Side-chain replacements in a nanobody against ENPP4

Target, human ENPP4: LPPKLLLVSFDGFRADYLKNYEFPHLQNFIKEGVLVEHVKNVFITKTFPNHYSIVTGLYEESHGIVANSMYDAVTKKHFSDSNDKDPFWWNEAVPIWVTNQLQENRSSAAAMWPGTDVPIHDTISSYFMNYNSSVSFEERLNNITMWLNNSNPPVTFATLYWEEPDASGHKYGPEDKENMSRVLKKIDDLIGDLVQRLKMLGLWENLNVIITSDHGMTQCSQDRLINLDSCIDHSYYTLIDLSPVAAILPKINRTEVYNKLKNCSPHMNVYLKEDIPNRFYYQHNDRIQPIILVADEGWTIVLNESSQKLGDHGYDNSLPSMHPFLAAHGPAFHKGYKHSTINIVDIYPMMCHILGLKPHPNNGTFGHTKCLLVDQWCI

Starting nanobody (each chain numbered sequentially): EVQLVESGGGVVQPGRSLRLSCAASGFTVSSNWMGWVRQAPGKGLEWIGDIYSGGSRFYNPSLKSLVTISRDDSTNTLYLQMNSLRAEDTAIYYCATGKDYYPLAFDIWGKGTLVTVSS

Folding the sequences together gives this model.
Amino acid sequence: LPPKLLLVSFDGFRADYLKNYEFPHLQNFIKEGVLVEHVKNVFITKTFPNHYSIVTGLYEESHGIVANSMYDAVTKKHFSDSNDKDPFWWNEAVPIWVTNQLQENRSSAAAMWPGTDVPIHDTISSYFMNYNSSVSFEERLNNITMWLNNSNPPVTFATLYWEEPDASGHKYGPEDKENMSRVLKKIDDLIGDLVQRLKMLGLWENLNVIITSDHGMTQCSQDRLINLDSCIDHSYYTLIDLSPVAAILPKINRTEVYNKLKNCSPHMNVYLKEDIPNRFYYQHNDRIQPIILVADEGWTIVLNESSQKLGDHGYDNSLPSMHPFLAAHGPAFHKGYKHSTINIVDIYPMMCHILGLKPHPNNGTFGHTKCLLVDQWCI
Amino acid sequence: EVQLVESGGGVVQPGRSLRLSCAASGFTVSSNWMGWVRQAPGKGLEWIGDIYSGGSRFYNPSLKSLVTISRDDSTNTLYLQMNSLRAEDTAIYYCATGKDYYPLAFDIWGKGTLVTVSS
Repeated sequence: LPPKLLLVSFDGFRADYLKNYEFPHLQNFIKEGVLVEHVKNVFITKTFPNHYSIVTGLYEESHGIVANSMYDAVTKKHFSDSNDKDPFWWNEAVPIWVTNQLQENRSSAAAMWPGTDVPIHDTISSYFMNYNSSVSFEERLNNITMWLNNSNPPVTFATLYWEEPDASGHKYGPEDKENMSRVLKKIDDLIGDLVQRLKMLGLWENLNVIITSDHGMTQCSQDRLINLDSCIDHSYYTLIDLSPVAAILPKINRTEVYNKLKNCSPHMNVYLKEDIPNRFYYQHNDRIQPIILVADEGWTIVLNESSQKLGDHGYDNSLPSMHPFLAAHGPAFHKGYKHSTINIVDIYPMMCHILGLKPHPNNGTFGHTKCLLVDQWCI
Repeated sequence: EVQLVESGGGVVQPGRSLRLSCAASGFTVSSNWMGWVRQAPGKGLEWIGDIYSGGSRFYNPSLKSLVTISRDDSTNTLYLQMNSLRAEDTAIYYCATGKDYYPLAFDIWGKGTLVTVSS
């Protein structure tokens, strides 16, 4: 019988929260499994791009979800949190749930993972929830576990997504110890319930479970604002995305727009598309705009006003504050093993290996994760 | 010592609602797996639902639209709300807690409270 895998994301779970807060349930999970202390995510360090990178093994320029807000000039299509259902945006890659769904005698299930309520290459998981942030974690968990336990053909790959601690991280900032402690305790309680539910249903011993996240969070401040309106008139460009990576579509000569922006703030780098650093792997897609602005950590790009966010993400992916973690438990994984770092794109070929799926071409390196797995020789 | 004491049973007419209480001592309801089980006359035990230590609730599918489990930290009490009661809901209702995570694996049980649904 094919192995089963549940992939869980708690959005915005910064890697060092594990060291700075108490997680009795997650620590028990790790103790009997594996931990990767830092996962180097993809630039830009935003939710939609990184969730799709996990399940495709591709950099953003290759999978086409290059930001949470995008524009395609040829089709005149816009993508956003509230306008993300057109398969056009998602079809530049094949996510693992599509590959799994197409296997004989298997199916996929999804509880709110970004993209799973969209038919991609005309394929959608046999079991899924349409995205609705009002649906409780317990309802998401109940659906996913019932599908894992009671489906024919069996569900062998399942995803589960939860919006915290990202939402609270934006609201309070990661330095607000009192509020973040309360939020993170609730998340740990939910992880405890997840494990308890899997044990109750007899799934725990034979199910592989990955708990991870898409990015971290950094502290913002009203003292760290970059006011674009003080540097350039709105009439010279169309703003596709604002902060901390602004995507600028010039309405006049691109060089003129660049020249107006390049000295706007010492706390912001301004890149022509061809000058974006190679290490970002963020250049070769038409959805990436001709000029991008990259704020320094903790700085917020605004048009004319204060920011309501006290924490944010999307910054340079070399920053430790942008990195999530990965923990895993199950028959495929060692017990009590800690690993320092992997790339987020490495998760995909590891998952394909666990499920016995042939990976599509991707940017991940199986060798980076093989020490986590019991069936691999680790050197 | 851990004790569970159910209350709120009695005779009730069909179609009515009833809330059962389970007062706990010797441990904290908000940090423990707890559940409700019933036994109709001449029948086996029937699981009603659980509340997990983290607050997630799971129900017997045949009862899920009719029941709600909740708990109150300030009174250390577990509740079972039952709606639209029918004659077949006549049973002794138990609350329970335990360490093991499999169905009906509760270690500690209350003595039960009788609910009779009768016109």

All structures here are computed rather than measured, so read every effect on binding as a prediction.

(1) Problem: The starting binder has no reliably modeled placement on the target. Does changing its Gly98 to Thr and Pro103 to Ser, both in CDR3, give better predicted affinity? Solution: No, predicted affinity is probably poorer. Neither sequence docks convincingly, so contacts offer no explanation. The starting design remains the parent sequence, the best so far.

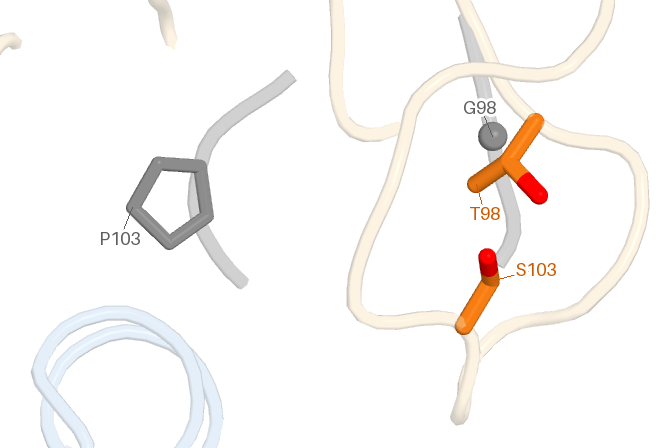
Gly98 to Thr and Pro103 to Ser, with old side chains gray, new ones orange and target residues, whenever drawn, blue. Throughout, dashed lines are the polar contacts of just the one model drawn; the text goes by what most predictions agree on, which may be fewer bonds.

(2) Problem: Evaluate the effect on affinity of Ser53 to Tyr and Arg57 to Lys in CDR2, with Tyr102 to Glu and Leu104 to Ile in CDR3. The old residues have no established contacts. Solution: Predicted affinity increases greatly, and this variant becomes the parent sequence. Tyr53 rests against target His25, Asp189, Gly192 and Gln196, hydrogen-bonds to Gln196 and shares a backbone hydrogen bond with target Asp193. Lys57 forms a salt bridge with target Glu138, while the CDR3 replacements only graze the surface. The broad tyrosine ring may anchor the binder, though its contribution is not isolated.

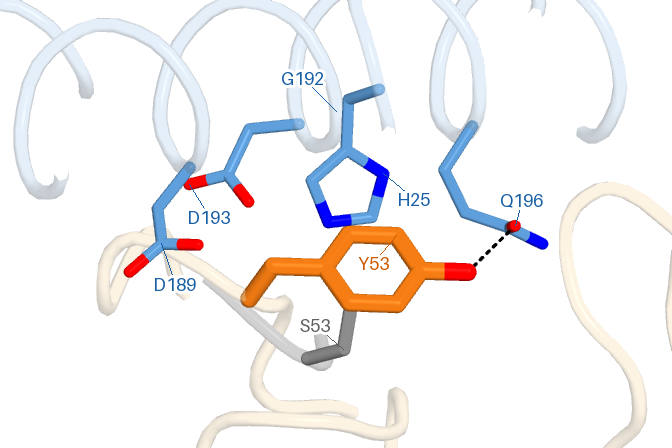
Ser53 to Tyr, with target His25, Asp189, Gly192, Asp193 and Gln196.

(3) Problem: True or false: a variant with Phe58 to Gln and Lys99 to Tyr would outperform the parent sequence. Phe58 in CDR2 lies against target Leu141, Asn142 and Arg197; Lys99 in CDR3 has no stable partner. Solution: False, it is predicted to underperform badly, with no dependable placement. Polar glutamine plausibly cannot replace an aromatic ring on this partly nonpolar patch, although Tyr99 may also contribute.

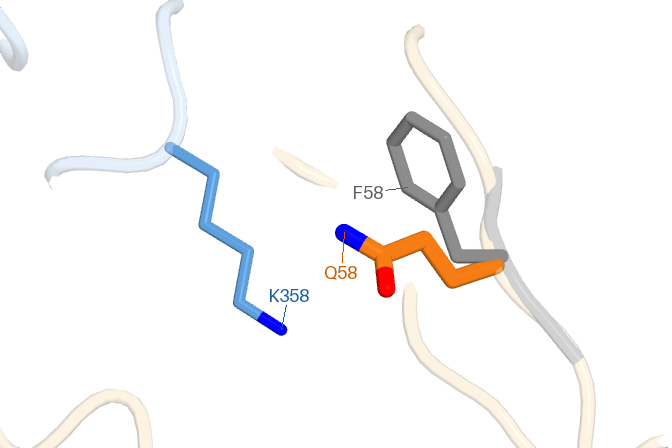
Phe58 to Gln, with the parent overlaid on the variant's pose and target Lys358 drawn.

(4) Problem: Does combining Ser31 to Tyr, Gly35 to Ser, Lys57 to Arg, Thr97 to Lys and Pro103 to Ser improve affinity? Lys57 pairs with target Glu138 and Pro103 leans on target Met200; the others, in CDR1 and CDR3, lack lasting contacts. Solution: Yes, predicted affinity is slightly better, and all five carry forward. Arg57 keeps the salt bridge, Tyr31 brushes target Lys185 and Ser103 brushes target Gln196. Ile104 settles against target Met200 and Tyr101 against target Asn28, while Tyr53 loses target Gln196. No single replacement can be credited.

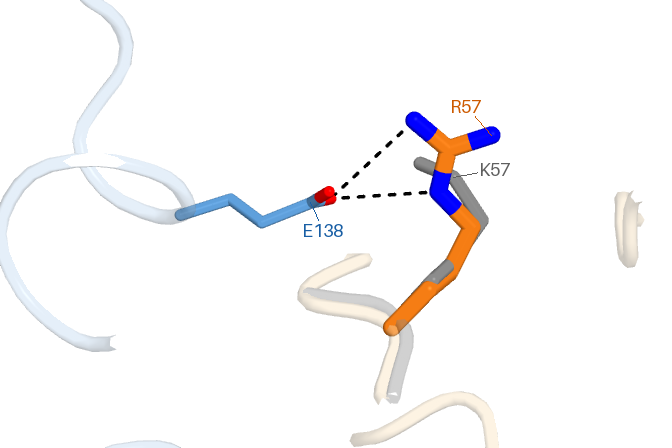
Lys57 to Arg, with target Glu138.

(5) Problem: Evaluate the effect of Trp33 to Asn, Tyr53 to Glu and Ser56 to Tyr. Trp33 in CDR1 covers target Gln196 and Met200, Tyr53 covers target His25, Asp189 and Gly192, and Ser56 hydrogen-bonds to target Asp193. Solution: Computed affinity decreases sharply, and the binding arrangement becomes uncertain. Likely causes include losing two aromatic contacts, bringing negative charge near target aspartates and crowding the serine's site.

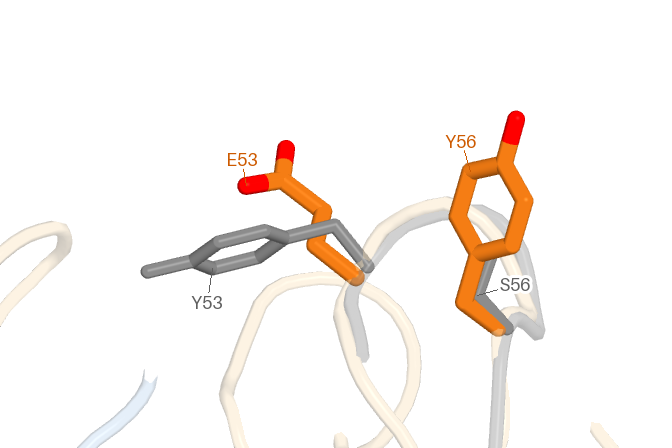
Tyr53 to Glu and Ser56 to Tyr, with the parent overlaid on the variant's pose.

(6) Problem: True or false: a variant with Tyr52 to Gln, Gly54 to Asn and Arg57 to His would outperform the parent sequence. Tyr52 contacts target Asp193, Gln196 and Arg197, the Gly54 backbone bonds to target Lys186 and Asp193, and Arg57 pairs with target Glu138. Solution: False, it is predicted to bind far worse and has no trustworthy placement. Mostly neutral histidine probably forfeits the salt bridge, while the other replacements may disturb CDR2's packing and shape.

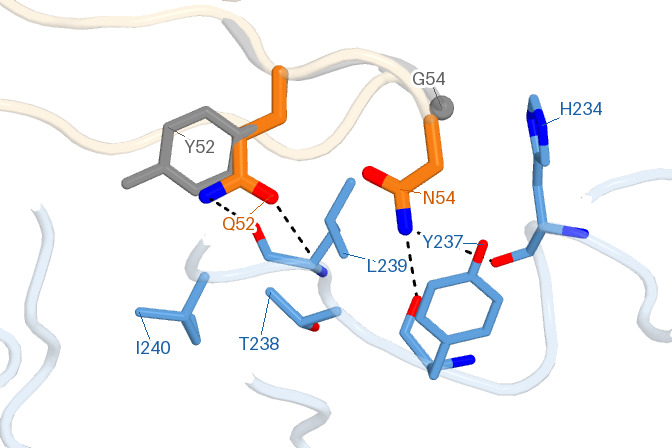
Tyr52 to Gln and Gly54 to Asn, overlaid in the variant's pose, with target His234, Tyr237 and Leu239.

(7) Problem: Do Tyr31 to Ser and Gly55 to Arg give better affinity? Tyr31 grazes target Lys185, and the Gly55 backbone bonds to target Asp193. Solution: No, modeled affinity is probably poorer. The binder shifts, Arg55 only skims target Glu138 and Asp193, and Gly54 loses its bond to target Lys186. Disturbing the loop may outweigh any attraction between arginine and these acids.

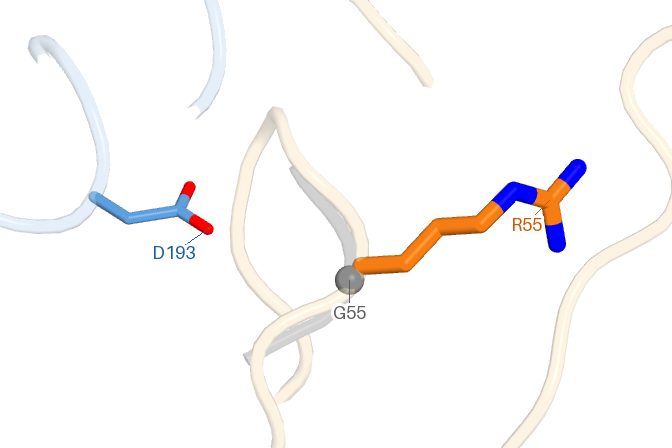
Gly55 to Arg, with target Asp193.

(8) Problem: Evaluate the effect of Tyr31 to Ser, Tyr101 to Leu, Glu102 to Asp and Ile108 to His. Tyr101 engages target His25, Asn28 and Lys199. Tyr31 and Glu102 lightly touch target Lys185 and Lys199, respectively, and Ile108 has no regular partner. Solution: Predicted affinity increases, making this the parent sequence. Leu101 retains packing against target His25, Asp102 gains a hydrogen bond to target Asn28 and a salt bridge to target Lys199, and Tyr53 bonds to target Gln196 again. These polar contacts may explain the gain, since Ser31 and His108 make no consistent contact.

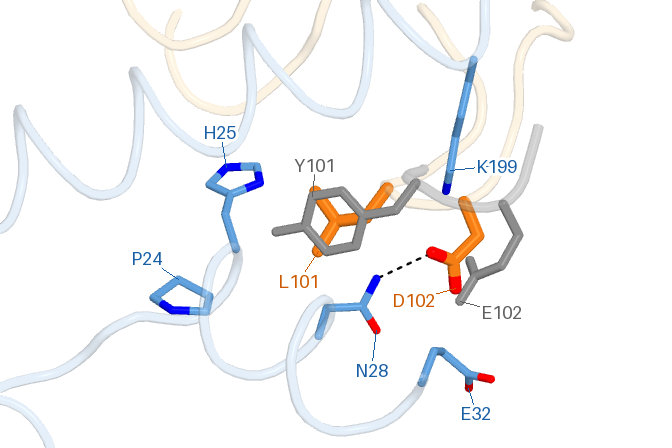
Tyr101 to Leu and Glu102 to Asp, with target His25, Asn28 and Lys199.

(9) Problem: True or false: a variant with Tyr53 to Trp and Gly55 to Tyr would outperform the parent sequence. Tyr53 spans target His25, Asp189, Gly192 and Gln196; Gly55 bonds to target Asp193. Solution: False, the two roughly tie in predicted binding, so the parent stays. Trp53 covers the same patch without the hydrogen bond to target Gln196, and positions 55 and 57 lose backbone bonds. Preserved aromatic packing and new packing of Asp102 against target Lys199 may compensate.

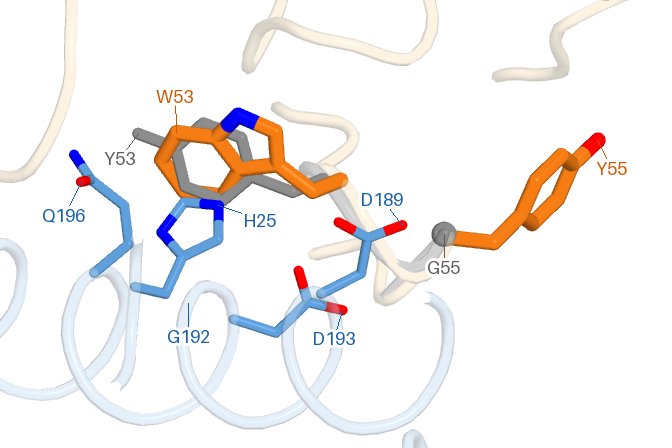
Tyr53 to Trp and Gly55 to Tyr, with target His25, Asp189, Asp193 and Gln196.

(10) Problem: Do Ser31 to Asp and Asp102 to Gln give better affinity? Ser31 lacks a stable partner, while Asp102 holds target Asn28 and Lys199. Solution: Yes, computed affinity is slightly better, and both are kept. Gln102 gives up the salt bridge but lies along target Val195 and Lys199, with a backbone bond to the latter. Asp31 just reaches target Lys185. Either the added packing or weak charge attraction could help.

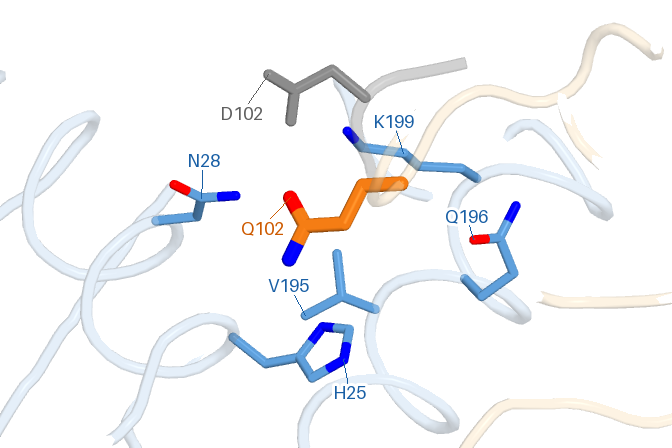
Asp102 to Gln, with target Asn28, Val195 and Lys199.

(11) Problem: Evaluate the effect of Leu101 to Tyr alone. The leucine rests on target His25. Solution: There is no discernible effect on predicted affinity, and leucine stays. Tyr101 hydrogen-bonds to target Asn28 and makes a backbone bond with target Lys199, but Gln102 loses its hold on target Val195 and Lys199. Gains and losses appear to cancel.

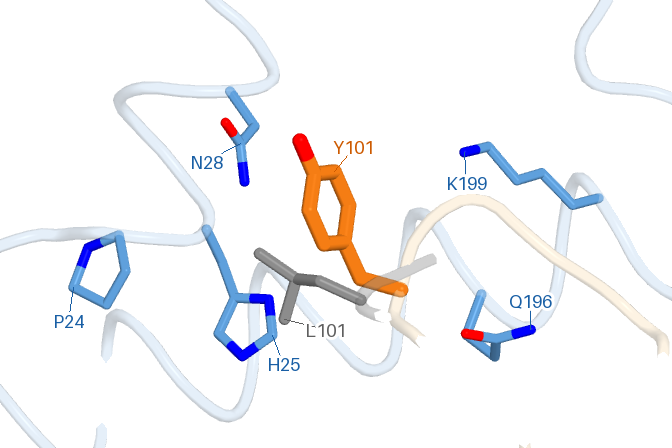
Leu101 to Tyr, with target His25, Asn28 and Lys199.

(12) Problem: True or false: the Ser56 to Gln variant would outperform the parent sequence. Ser56 nestles against target Glu138 and Asp193, bonding to the latter through backbone and side chain. Solution: False, predicted binding is far weaker, and no reliable placement remains. Glutamine can also hydrogen-bond, so its greater length is the likely trouble in a site that fits a short hydroxyl side chain.

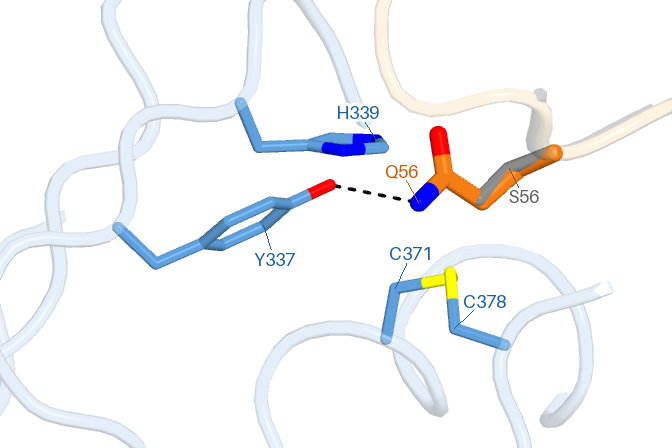
Ser56 to Gln, overlaid in the variant's pose, with target Tyr337, His339, Cys371 and Cys378.

(13) Problem: Does Phe58 to Trp give better affinity? Phe58 sits on target Leu141, Asn142 and Arg197. Solution: No, predicted affinity is poorer. Trp58 keeps target Arg197 and reaches Leu201 but leaves Leu141 and Asn142, while binder Gly54 loses its bond to target Lys186. Despite new contacts elsewhere, the larger ring seems to seat CDR2 less well.

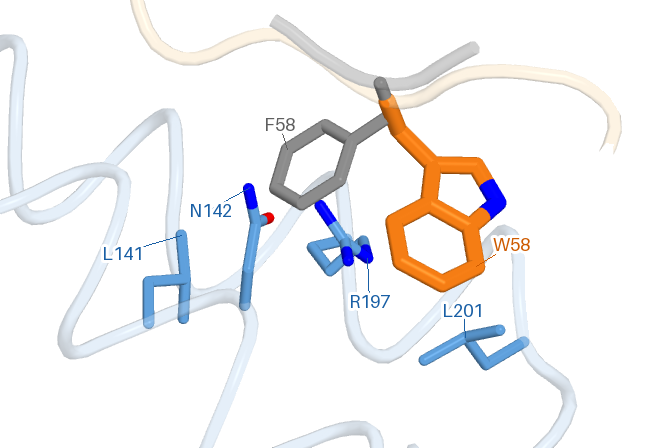
Phe58 to Trp, with target Leu141, Asn142, Arg197 and Leu201.

(14) Problem: Evaluate the effect of Leu101 to Tyr with Ile104 to Arg. Leu101 touches target His25, and Ile104 lies against target Lys199 and Met200. Solution: Modeled affinity decreases slightly. Tyr101 makes broad contact, Gln102 again loses target Val195 and Lys199, and Arg104 only grazes target Met200. Since Tyr101 alone makes little difference, arginine is the likelier cause, perhaps because it trades nonpolar packing for positive charge near a lysine.

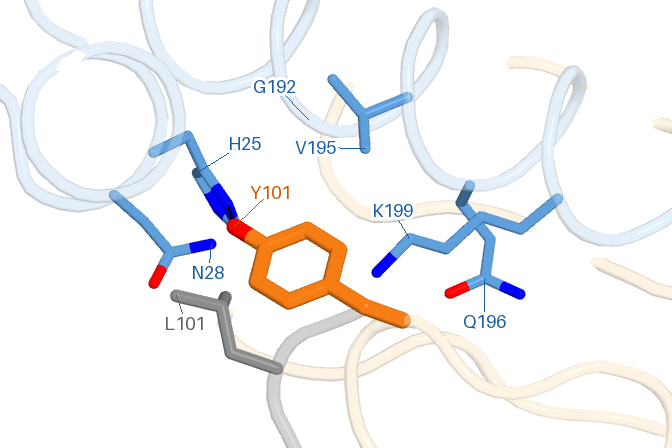
Leu101 to Tyr, overlaid in the variant's pose, with target His25, Asn28, Val195 and Lys199.

The best design is variant 10, predicted to bind far better than the start: EVQLVESGGGVVQPGRSLRLSCAASGFTVSDNWMSWVRQAPGKGLEWIGDIYYGGSRFYNPSLKSLVTISRDDSTNTLYLQMNSLRAEDTAIYYCAKGKDLQSIAFDHWGKGTLVTVSS

It carries Ser31 to Asp, Gly35 to Ser, Ser53 to Tyr, Thr97 to Lys, Tyr101 to Leu, Tyr102 to Gln, Pro103 to Ser, Leu104 to Ile and Ile108 to His.

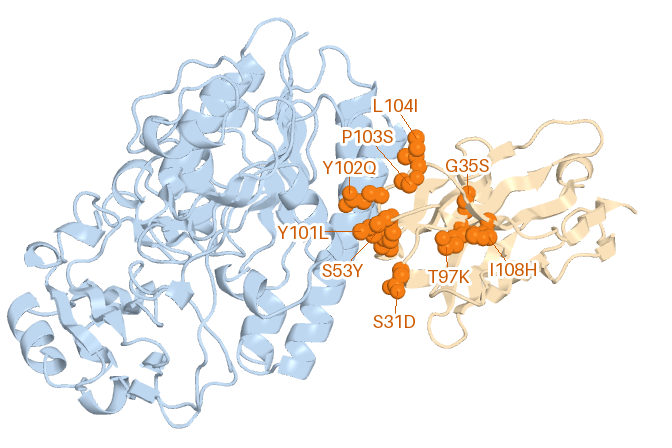
The final complex, with the target pale blue, the binder pale orange and side chains that differ from the start as orange spheres.

The predictions favor an interface led by CDR2 around target Asp193: aromatic rings at binder positions 52 and 53, glycine at 54, a small serine at 56, a positive charge at 57 facing target Glu138, and phenylalanine at 58. Glycine suits 55, though tyrosine is tolerated alongside Trp53. Binder Trp33 and Ile104 supply nonpolar cover for target Met200, while 101 accepts leucine or tyrosine and 102 engages target Lys199 as glutamine or aspartate. Single replacements argue most directly against a longer side chain at 56 or a larger ring at 58. Combined replacements also caution against arginine at 55 or 104 and against exchanging the aromatic contacts of CDR1 and CDR2 for polar side chains.